Student: How does a nanobody grip a site where greasy side chains and an exposed strand lie among charged residues? The target is a ribosomal protein eL8/eL30/eS12/Gadd45 domain-containing protein from Ligilactobacillus pobuzihii.

Target: MRARKVITGTDTVLKQVRARQVVLVFVANNCAENTRKRFNDKCRSYDISLSQVYSEREISTAIGQKRSVIAVTDKGFGRKMLELLST

Starting nanobody: QVQLVESGGGLVQAGGSLRLSCAASGLTSRKYSVGWFRQAPGKEREFVAAINYRGITDYADSVKGRFTISRDNSKNTQYLQMNSLKPEDTAVYYCAATLVDYTRDDELYIYWGQGTQVTVSS

In silico complex, binder last:
């Protein structure tokens, strides 16, 4: 289920943000500062929702793969991830 | 467990001001963004303003320049100062919280208050 609705990888996710093909991006809070700033700027410009609250470990645990940048394409799935990570 | 309680709504004449408050309890040490949405009768709920844990704000175009969102982390409370009010601002105003740093999408807000009525008379 998770992999079906999830896009991973910094460059791939940025491409999809510019194309407005994703609904929520997670960038690990322990990513490099320039990566975090790039996503802040692009997500705001394209009106794409962005969370930077979670560490790479927390994101990786939620999706079962080691990743620091992911995006979801489905709002329902995105909301469920936020609910799980808020507990 | 998490509760958001709005206050400060009421009746005001056009051109007037109100300050809404949103007091939060039960939120953990996680970094939450807090926002306001509003719903007028017969209309869909719409985004008004939000402030994230770093203090970065976002405003709907219809309120930019008239409304100011702020937060007092020591009181776990955020405020919406509404100036130059228009009859079109009449709605129930809801505060909400999310772990998303930037979003205008009400479906990505997890916790919601019960709402406070704002009525702007002409």
């Amino acid at each position: 289920m998770r992999a079906r609705k999830v896009i991973t990888g910094t460059d791939t996710v940025l491409k999809q943000v510019r194309a407005r093909q994703v609904v929520l991006v997670f960038v690990a809070n322990n990513c490099a500062e320039n990566t975090r700033k790039r996503f802040n700027d692009k997500c705001r410009s394209y009106d794409i929702s962005l969370s930077q609250v979670y560490s790479e470990r927390e994101i990786s645990t939620a999706i079962g793969q080691k990743r620091s940048v992911i995006a979801v394409t489905d709002k329902g799935f995105g909301r469920k991830m936020l609910e799980l990570l808020s507990t | 467990q998490v509760q958001l309680v709005e206050s400060g709504g009421g009746l005001v004449q056009a051109g007037g001001s109100l300050r809404l408050s949103c007091a939060a309890s039960g939120l953990t040490s996680r970094k939450y963004s807090v926002g306001w949405f509003r719903q007028a009768p017969g209309k869909e709920r719409e985004f008004v303003a939000a402030i994230n844990y770093r203090g970065i704000t976002d405003y709907a175009d219809s309120v930019k320049g008239r409304f100011t969102i702020s937060r007092d982390n020591s009181k776990n409370t955020q405020y919406l100062q509404m100036n130059s009010l228009k009859p079109e601002d009449t709605a129930v105003y809801y505060c909400a919280a999310t772990l998303v740093d930037y979003t205008r999408d009400d479906e990505l807000y997890i916790y919601w208050g019960q709402g406070t009525q704002v009525t702007v008379s002409s």

Tutor: It has to suit both oily and polar surfaces, here mostly through CDR3. All the structures and binding outcomes are computer predictions, not measurements. Numbering runs sequentially along each chain, not by an antibody scheme, and each variant is compared with the template, the best design so far.

Student: What does L99->T do in CDR3?

Tutor: It is predicted to improve binding, and T99 enters the template. Leucine rests against target Y54 and S86. Threonine keeps the backbone hydrogen bond to target S51, touches V53 and hydrogen-bonds to Y54. That bond may explain the gain, which comes although CDR2 loses its links to target R44.

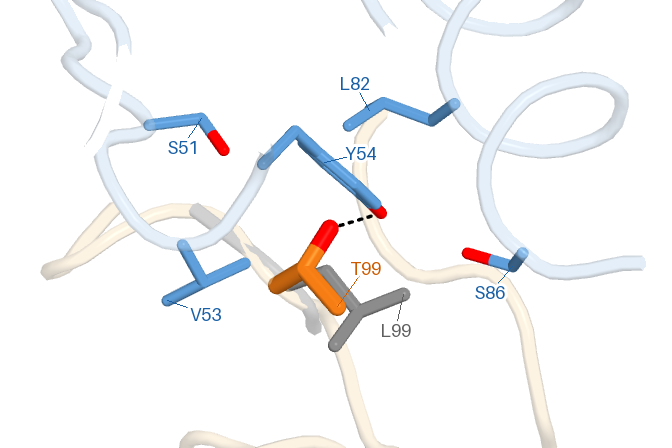
L99->T, with the old side chain in gray, the new in orange, and target residues including S51, V53 and Y54 in blue. Each close-up shows one of several predicted models, with close polar atoms joined by dashes; the description keeps to bonds found in a majority of the models.

Student: And Y53->I + D101->F + I110->L?

Tutor: This variant is predicted to weaken binding greatly. Binder F101 loses aspartate's hydrogen bond to target Q52, and I53 in CDR2 hardly reaches target V53, while binder L110 adds contact with target R79. I suspect the lost polar bond, but the effects are entangled.

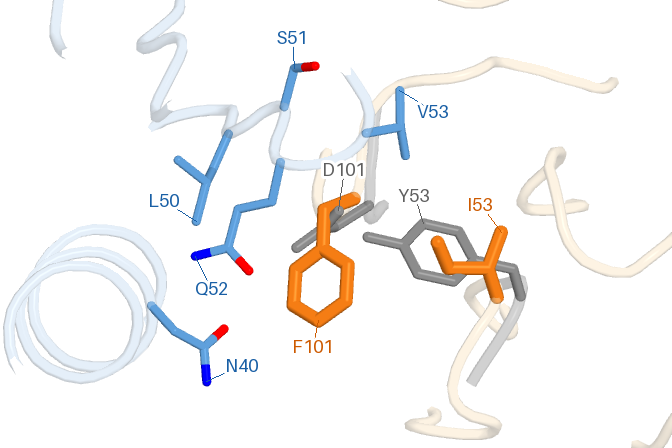
D101->F and Y53->I near target L50, Q52 and V53.

Student: What about D101->Q + T103->Y + Y111->K?

Tutor: Together they are predicted to impair binding. Binder Q101 bonds to target N40 instead of Q52, binder Y103 only grazes target S49 and K75, and position 111 loses a faint contact with target S86. No single replacement can be blamed.

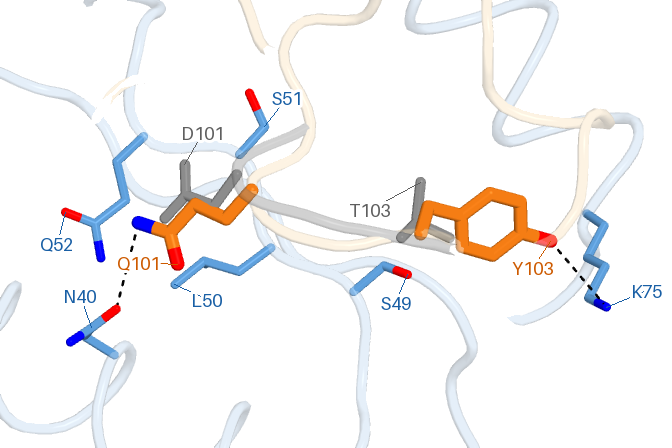
D101->Q and T103->Y near target N40, S49, Q52 and K75.

Student: How does T99->Q + V100->I + L108->W fare?

Tutor: Predicted binding is about the same, so the template stays. Binder L108 meets only target L82, whereas tryptophan also reaches V23, L24, K75, G78 and R79 and bonds to S49. Binder I100 stays against target L24 and L82, but Q99 loses the backbone bond to target S51. Gains and losses may cancel.

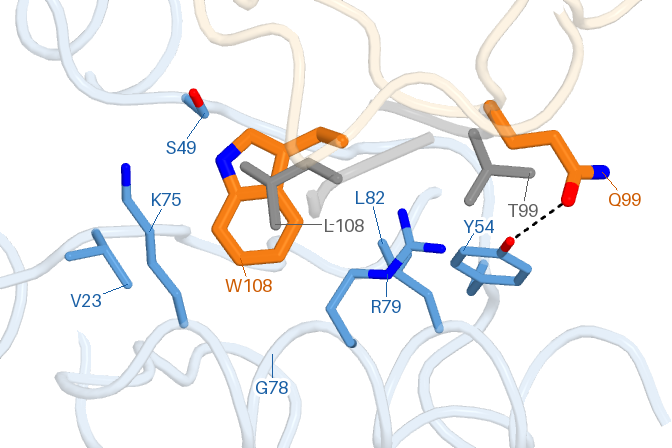
L108->W and T99->Q with target V23, S49, Y54 and L82.

Student: What happens with E107->Q?

Tutor: Little changes in predicted binding. Glutamate skims target K75 and R79, and glutamine settles more closely against K75 without evident benefit. The negative charge seems dispensable.

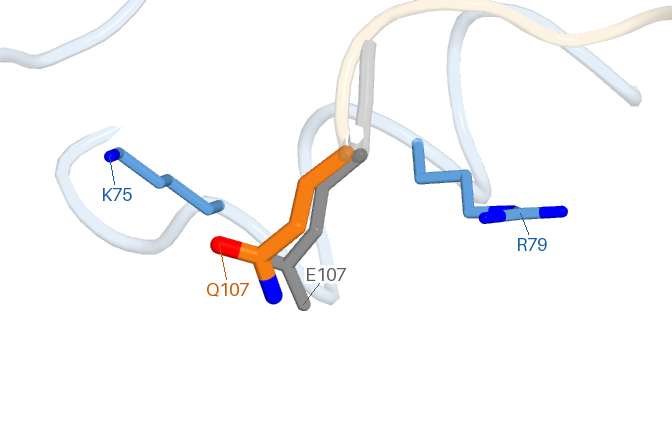
E107->Q beside target K75 and R79.

Student: And L108->F?

Tutor: It is predicted to strengthen binding and joins the template. Beyond leucine's contact with target L82, the ring reaches V23, L24, S49, K75 and G78. It probably fills a largely nonpolar hollow between strands and helix that leucine cannot span.

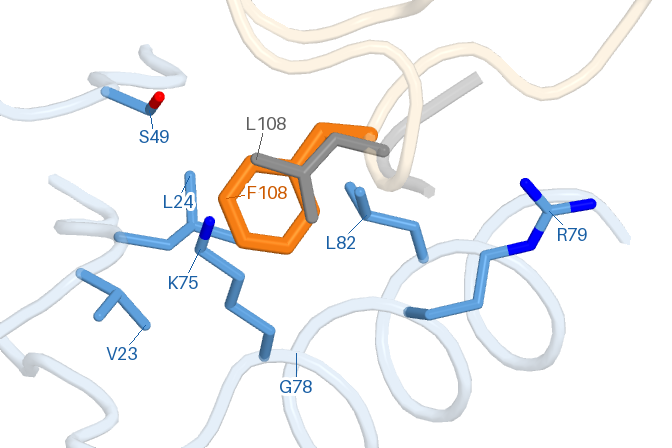
L108->F among target V23, L24, S49, K75, G78 and L82.

Student: What comes of R30->H + Y102->I + I110->L?

Tutor: The prediction stays roughly level. In CDR1, H30 trades a salt bridge with target E58 for a hydrogen bond and gains target V53, while binder L110 adds target E83. Binder I102 loses tyrosine's hold on target R44, D47, I48 and L50. The contacts don't explain why so large a loss is tolerated.

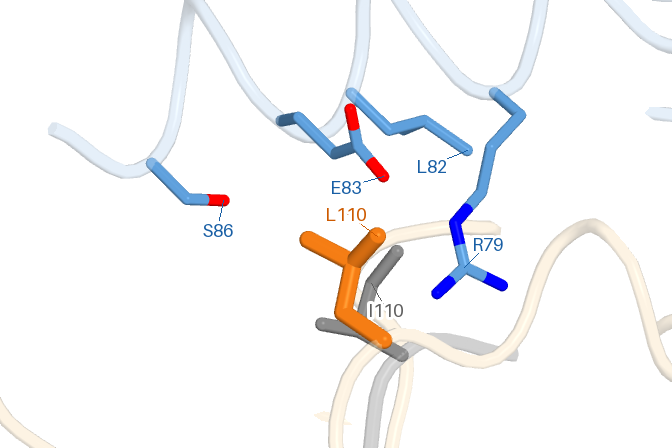
I110->L near target R79, L82 and E83.

Student: What about R30->K?

Tutor: Predicted binding is essentially unchanged. Lysine still lies against target Y54 but lacks the salt bridge to E58, suggesting that the bridge contributes little.

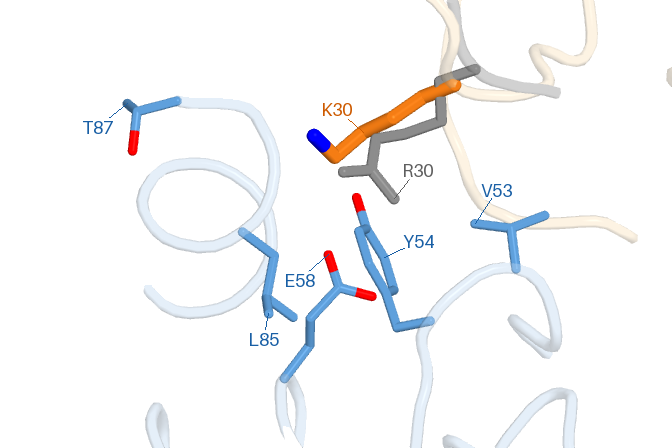
R30->K near target Y54 and E58.

Student: And D101->E?

Tutor: This replacement is predicted to weaken binding. Aspartate fits against target S51 and Q52 and bonds to the Q52 backbone. Glutamate bonds instead to target N40 and the Q52 side chain, and neighbouring binder Y102 loses its backbone pairing with target L50. The charge is the same, so the extra length probably disturbs the fit along the strand.

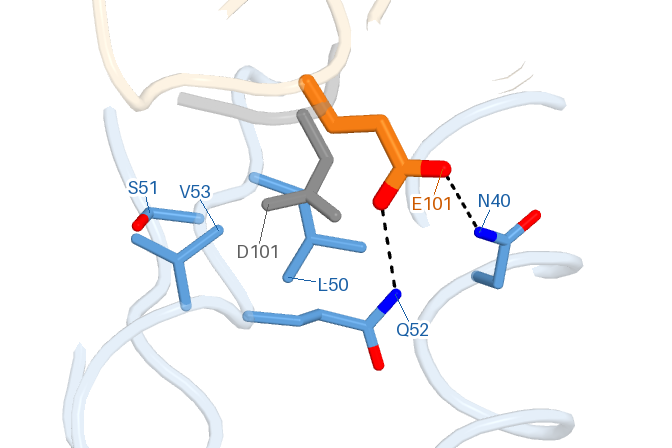
D101->E with target N40, L50, S51 and Q52.

Student: What does F108->G do?

Tutor: It is predicted to impair binding severely. The ring's broad contact shrinks to a brush with target L82. Glycine presumably leaves the hollow empty and may also loosen the loop.

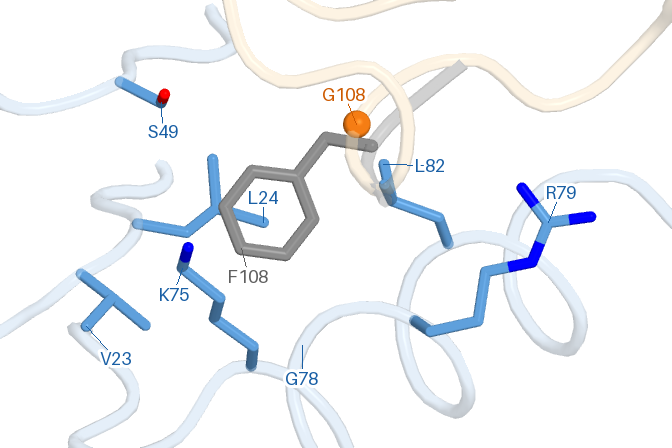
F108->G among target V23, L24, G78 and L82.

Student: And F108->Y?

Tutor: Tyrosine is predicted to weaken binding. It keeps most of phenylalanine's contacts but loses target V23. Burying a hydroxyl without a good partner is costly, which may keep this ring from seating as well.

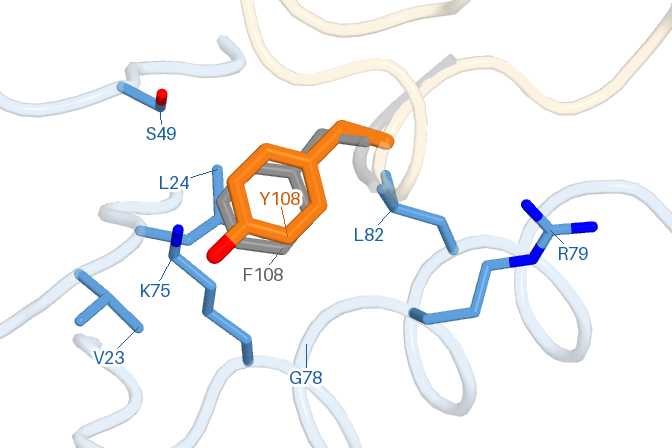
F108->Y among target V23, L24, S49 and L82.

Student: How about V100->L + D106->E + I110->L?

Tutor: The combination is predicted to improve binding, and all three enter the template. Binder L100 keeps target L24, L50, S51 and L82 while leaving S49. Binder E106 still only skims target R79, and L110 meets target R79 and L82 as isoleucine does. Binder F108 gains contact with R79. A snugger nonpolar fit is plausible, but the contacts single out no cause.

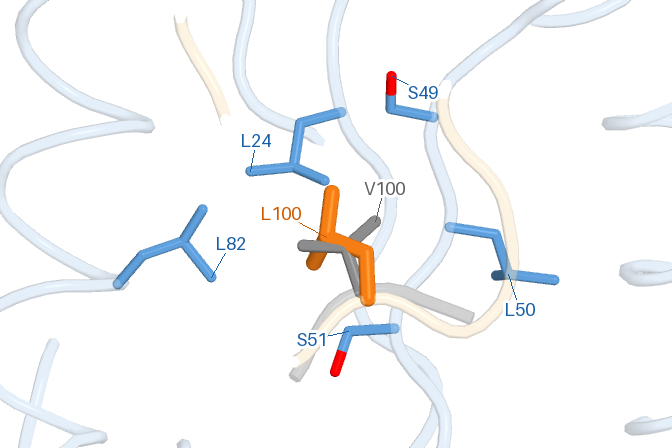
V100->L against target L24, L50, S51 and L82.

Student: What follows from L100->V + T103->N + F108->I?

Tutor: They are predicted to weaken binding sharply. Binder I108 retains only target L82, and V100 loses target L50 and S51, while N103 keeps the hydrogen bond to target S49. Given the glycine result, losing the ring is the likeliest cause, though it isn't isolated here.

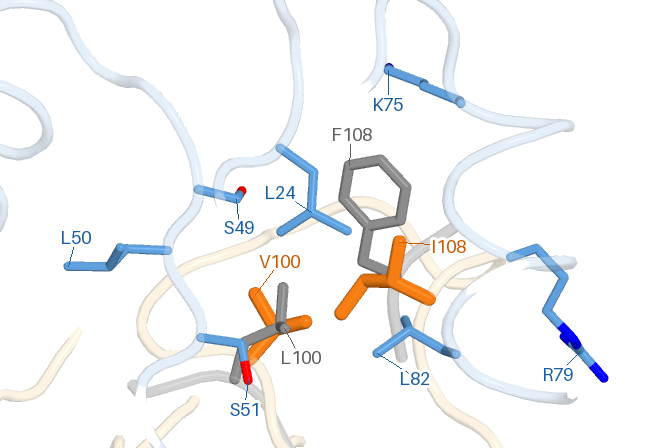
L100->V and F108->I near target L24, L50, S51 and L82.

Student: And E107->Y?

Tutor: It makes no clear difference to predicted binding. Tyrosine keeps the backbone bond to target R79 and adds contact with K75 and G76, but binder D105 loses its close fit against K75, and binder Y109 its bond to R79. These shifts may offset each other.

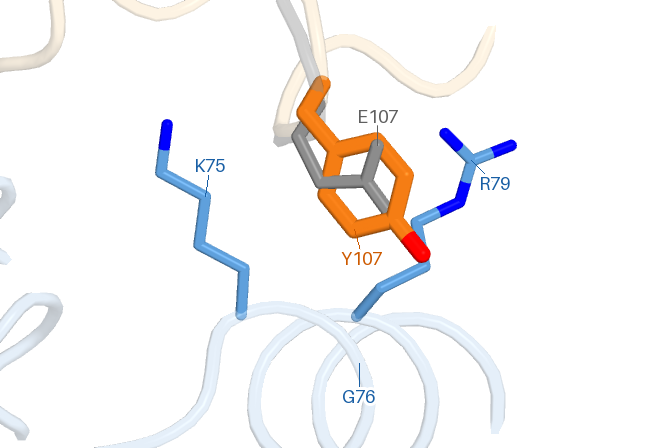
E107->Y beside target K75, G76 and R79.

Student: What does Y53->I do alone?

Tutor: Predicted binding holds steady, although contact with target V53 fades. The earlier large drop involving this replacement therefore more likely arises from D101->F, since I110->L also appears in variants that do no harm.

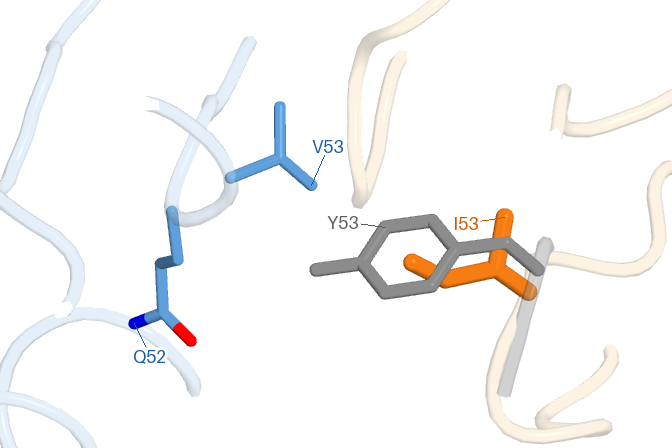
Y53->I near target Q52 and V53.

Student: What about T103->S?

Tutor: The prediction hardly moves. Serine makes less close contact with target S49 but preserves the hydrogen bond, so threonine's methyl group appears unnecessary.

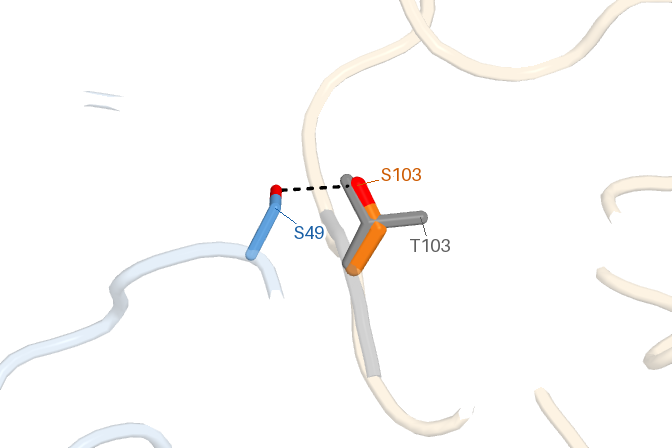
T103->S beside target S49.

Student: And Y53->F?

Tutor: Binding is predicted to stay much the same. Either ring leans on target V53, and the hydroxyl seems to add little.

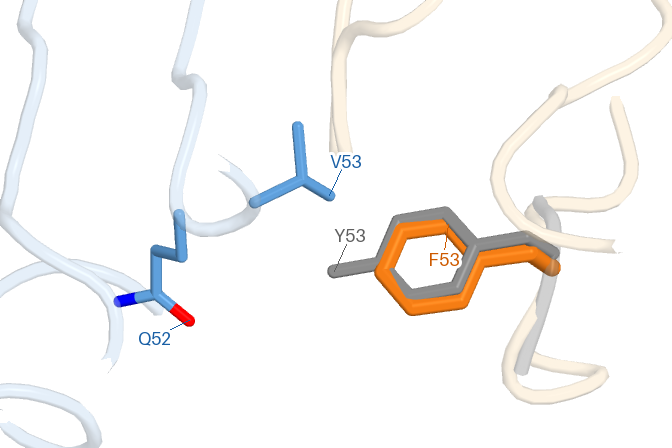
Y53->F near target Q52 and V53.

Student: How does D105->N fare?

Tutor: It is predicted to be about neutral, leaving the template as it is. Asparagine stays against target K75 without the salt bridge. Water competes for exposed charges, which may be why this pair matters little.

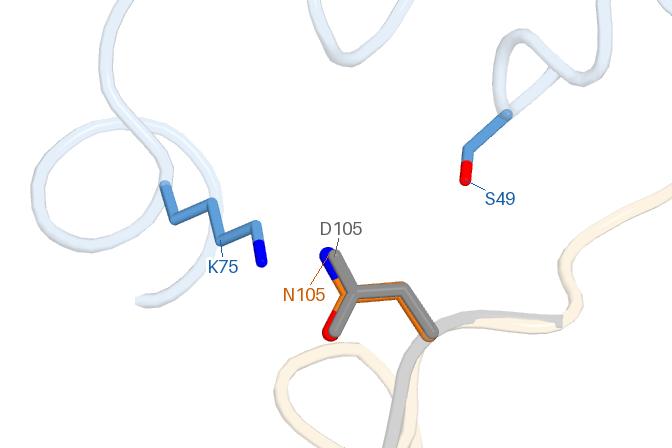
D105->N near target S49 and K75.

Student: Which design comes out best overall?

Tutor: The one carrying L99->T + V100->L + D106->E + L108->F + I110->L, which together are predicted to strengthen binding greatly over the start, with a confidently modelled interface.

Final nanobody: QVQLVESGGGLVQAGGSLRLSCAASGLTSRKYSVGWFRQAPGKEREFVAAINYRGITDYADSVKGRFTISRDNSKNTQYLQMNSLKPEDTAVYYCAATTLDYTRDEEFYLYWGQGTQVTVSS

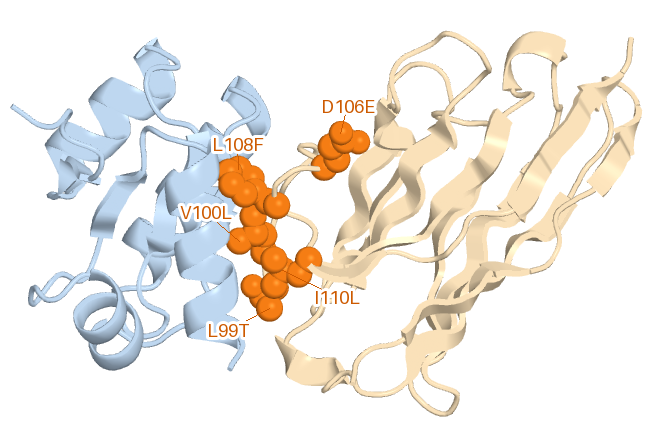
The final complex, with the target pale blue, the binder pale orange and the side chains that differ from the start as orange spheres.

Student: So what does this target want from a binder?

Tutor: The predictions favor a CDR3 that pairs its backbone with target L50 and covers the nonpolar patch around target V23, L24 and L82. Phenylalanine is the best-supported choice at binder 108, with leucines at 100 and 110 supported only as part of a group. Along the polar edge, they favor threonine at binder 99, bonding to target Y54, and the short aspartate at 101, bonding to target Q52. Binder Y102 makes broad contact, though its necessity is unproven.

Binder positions 30, 53, 103, 105 and 107 tolerate the single replacements tried, and the outlying salt bridges appear optional. For predicted binding, avoid glycine, aliphatic side chains or tyrosine at 108, and longer or bulkier side chains at 101.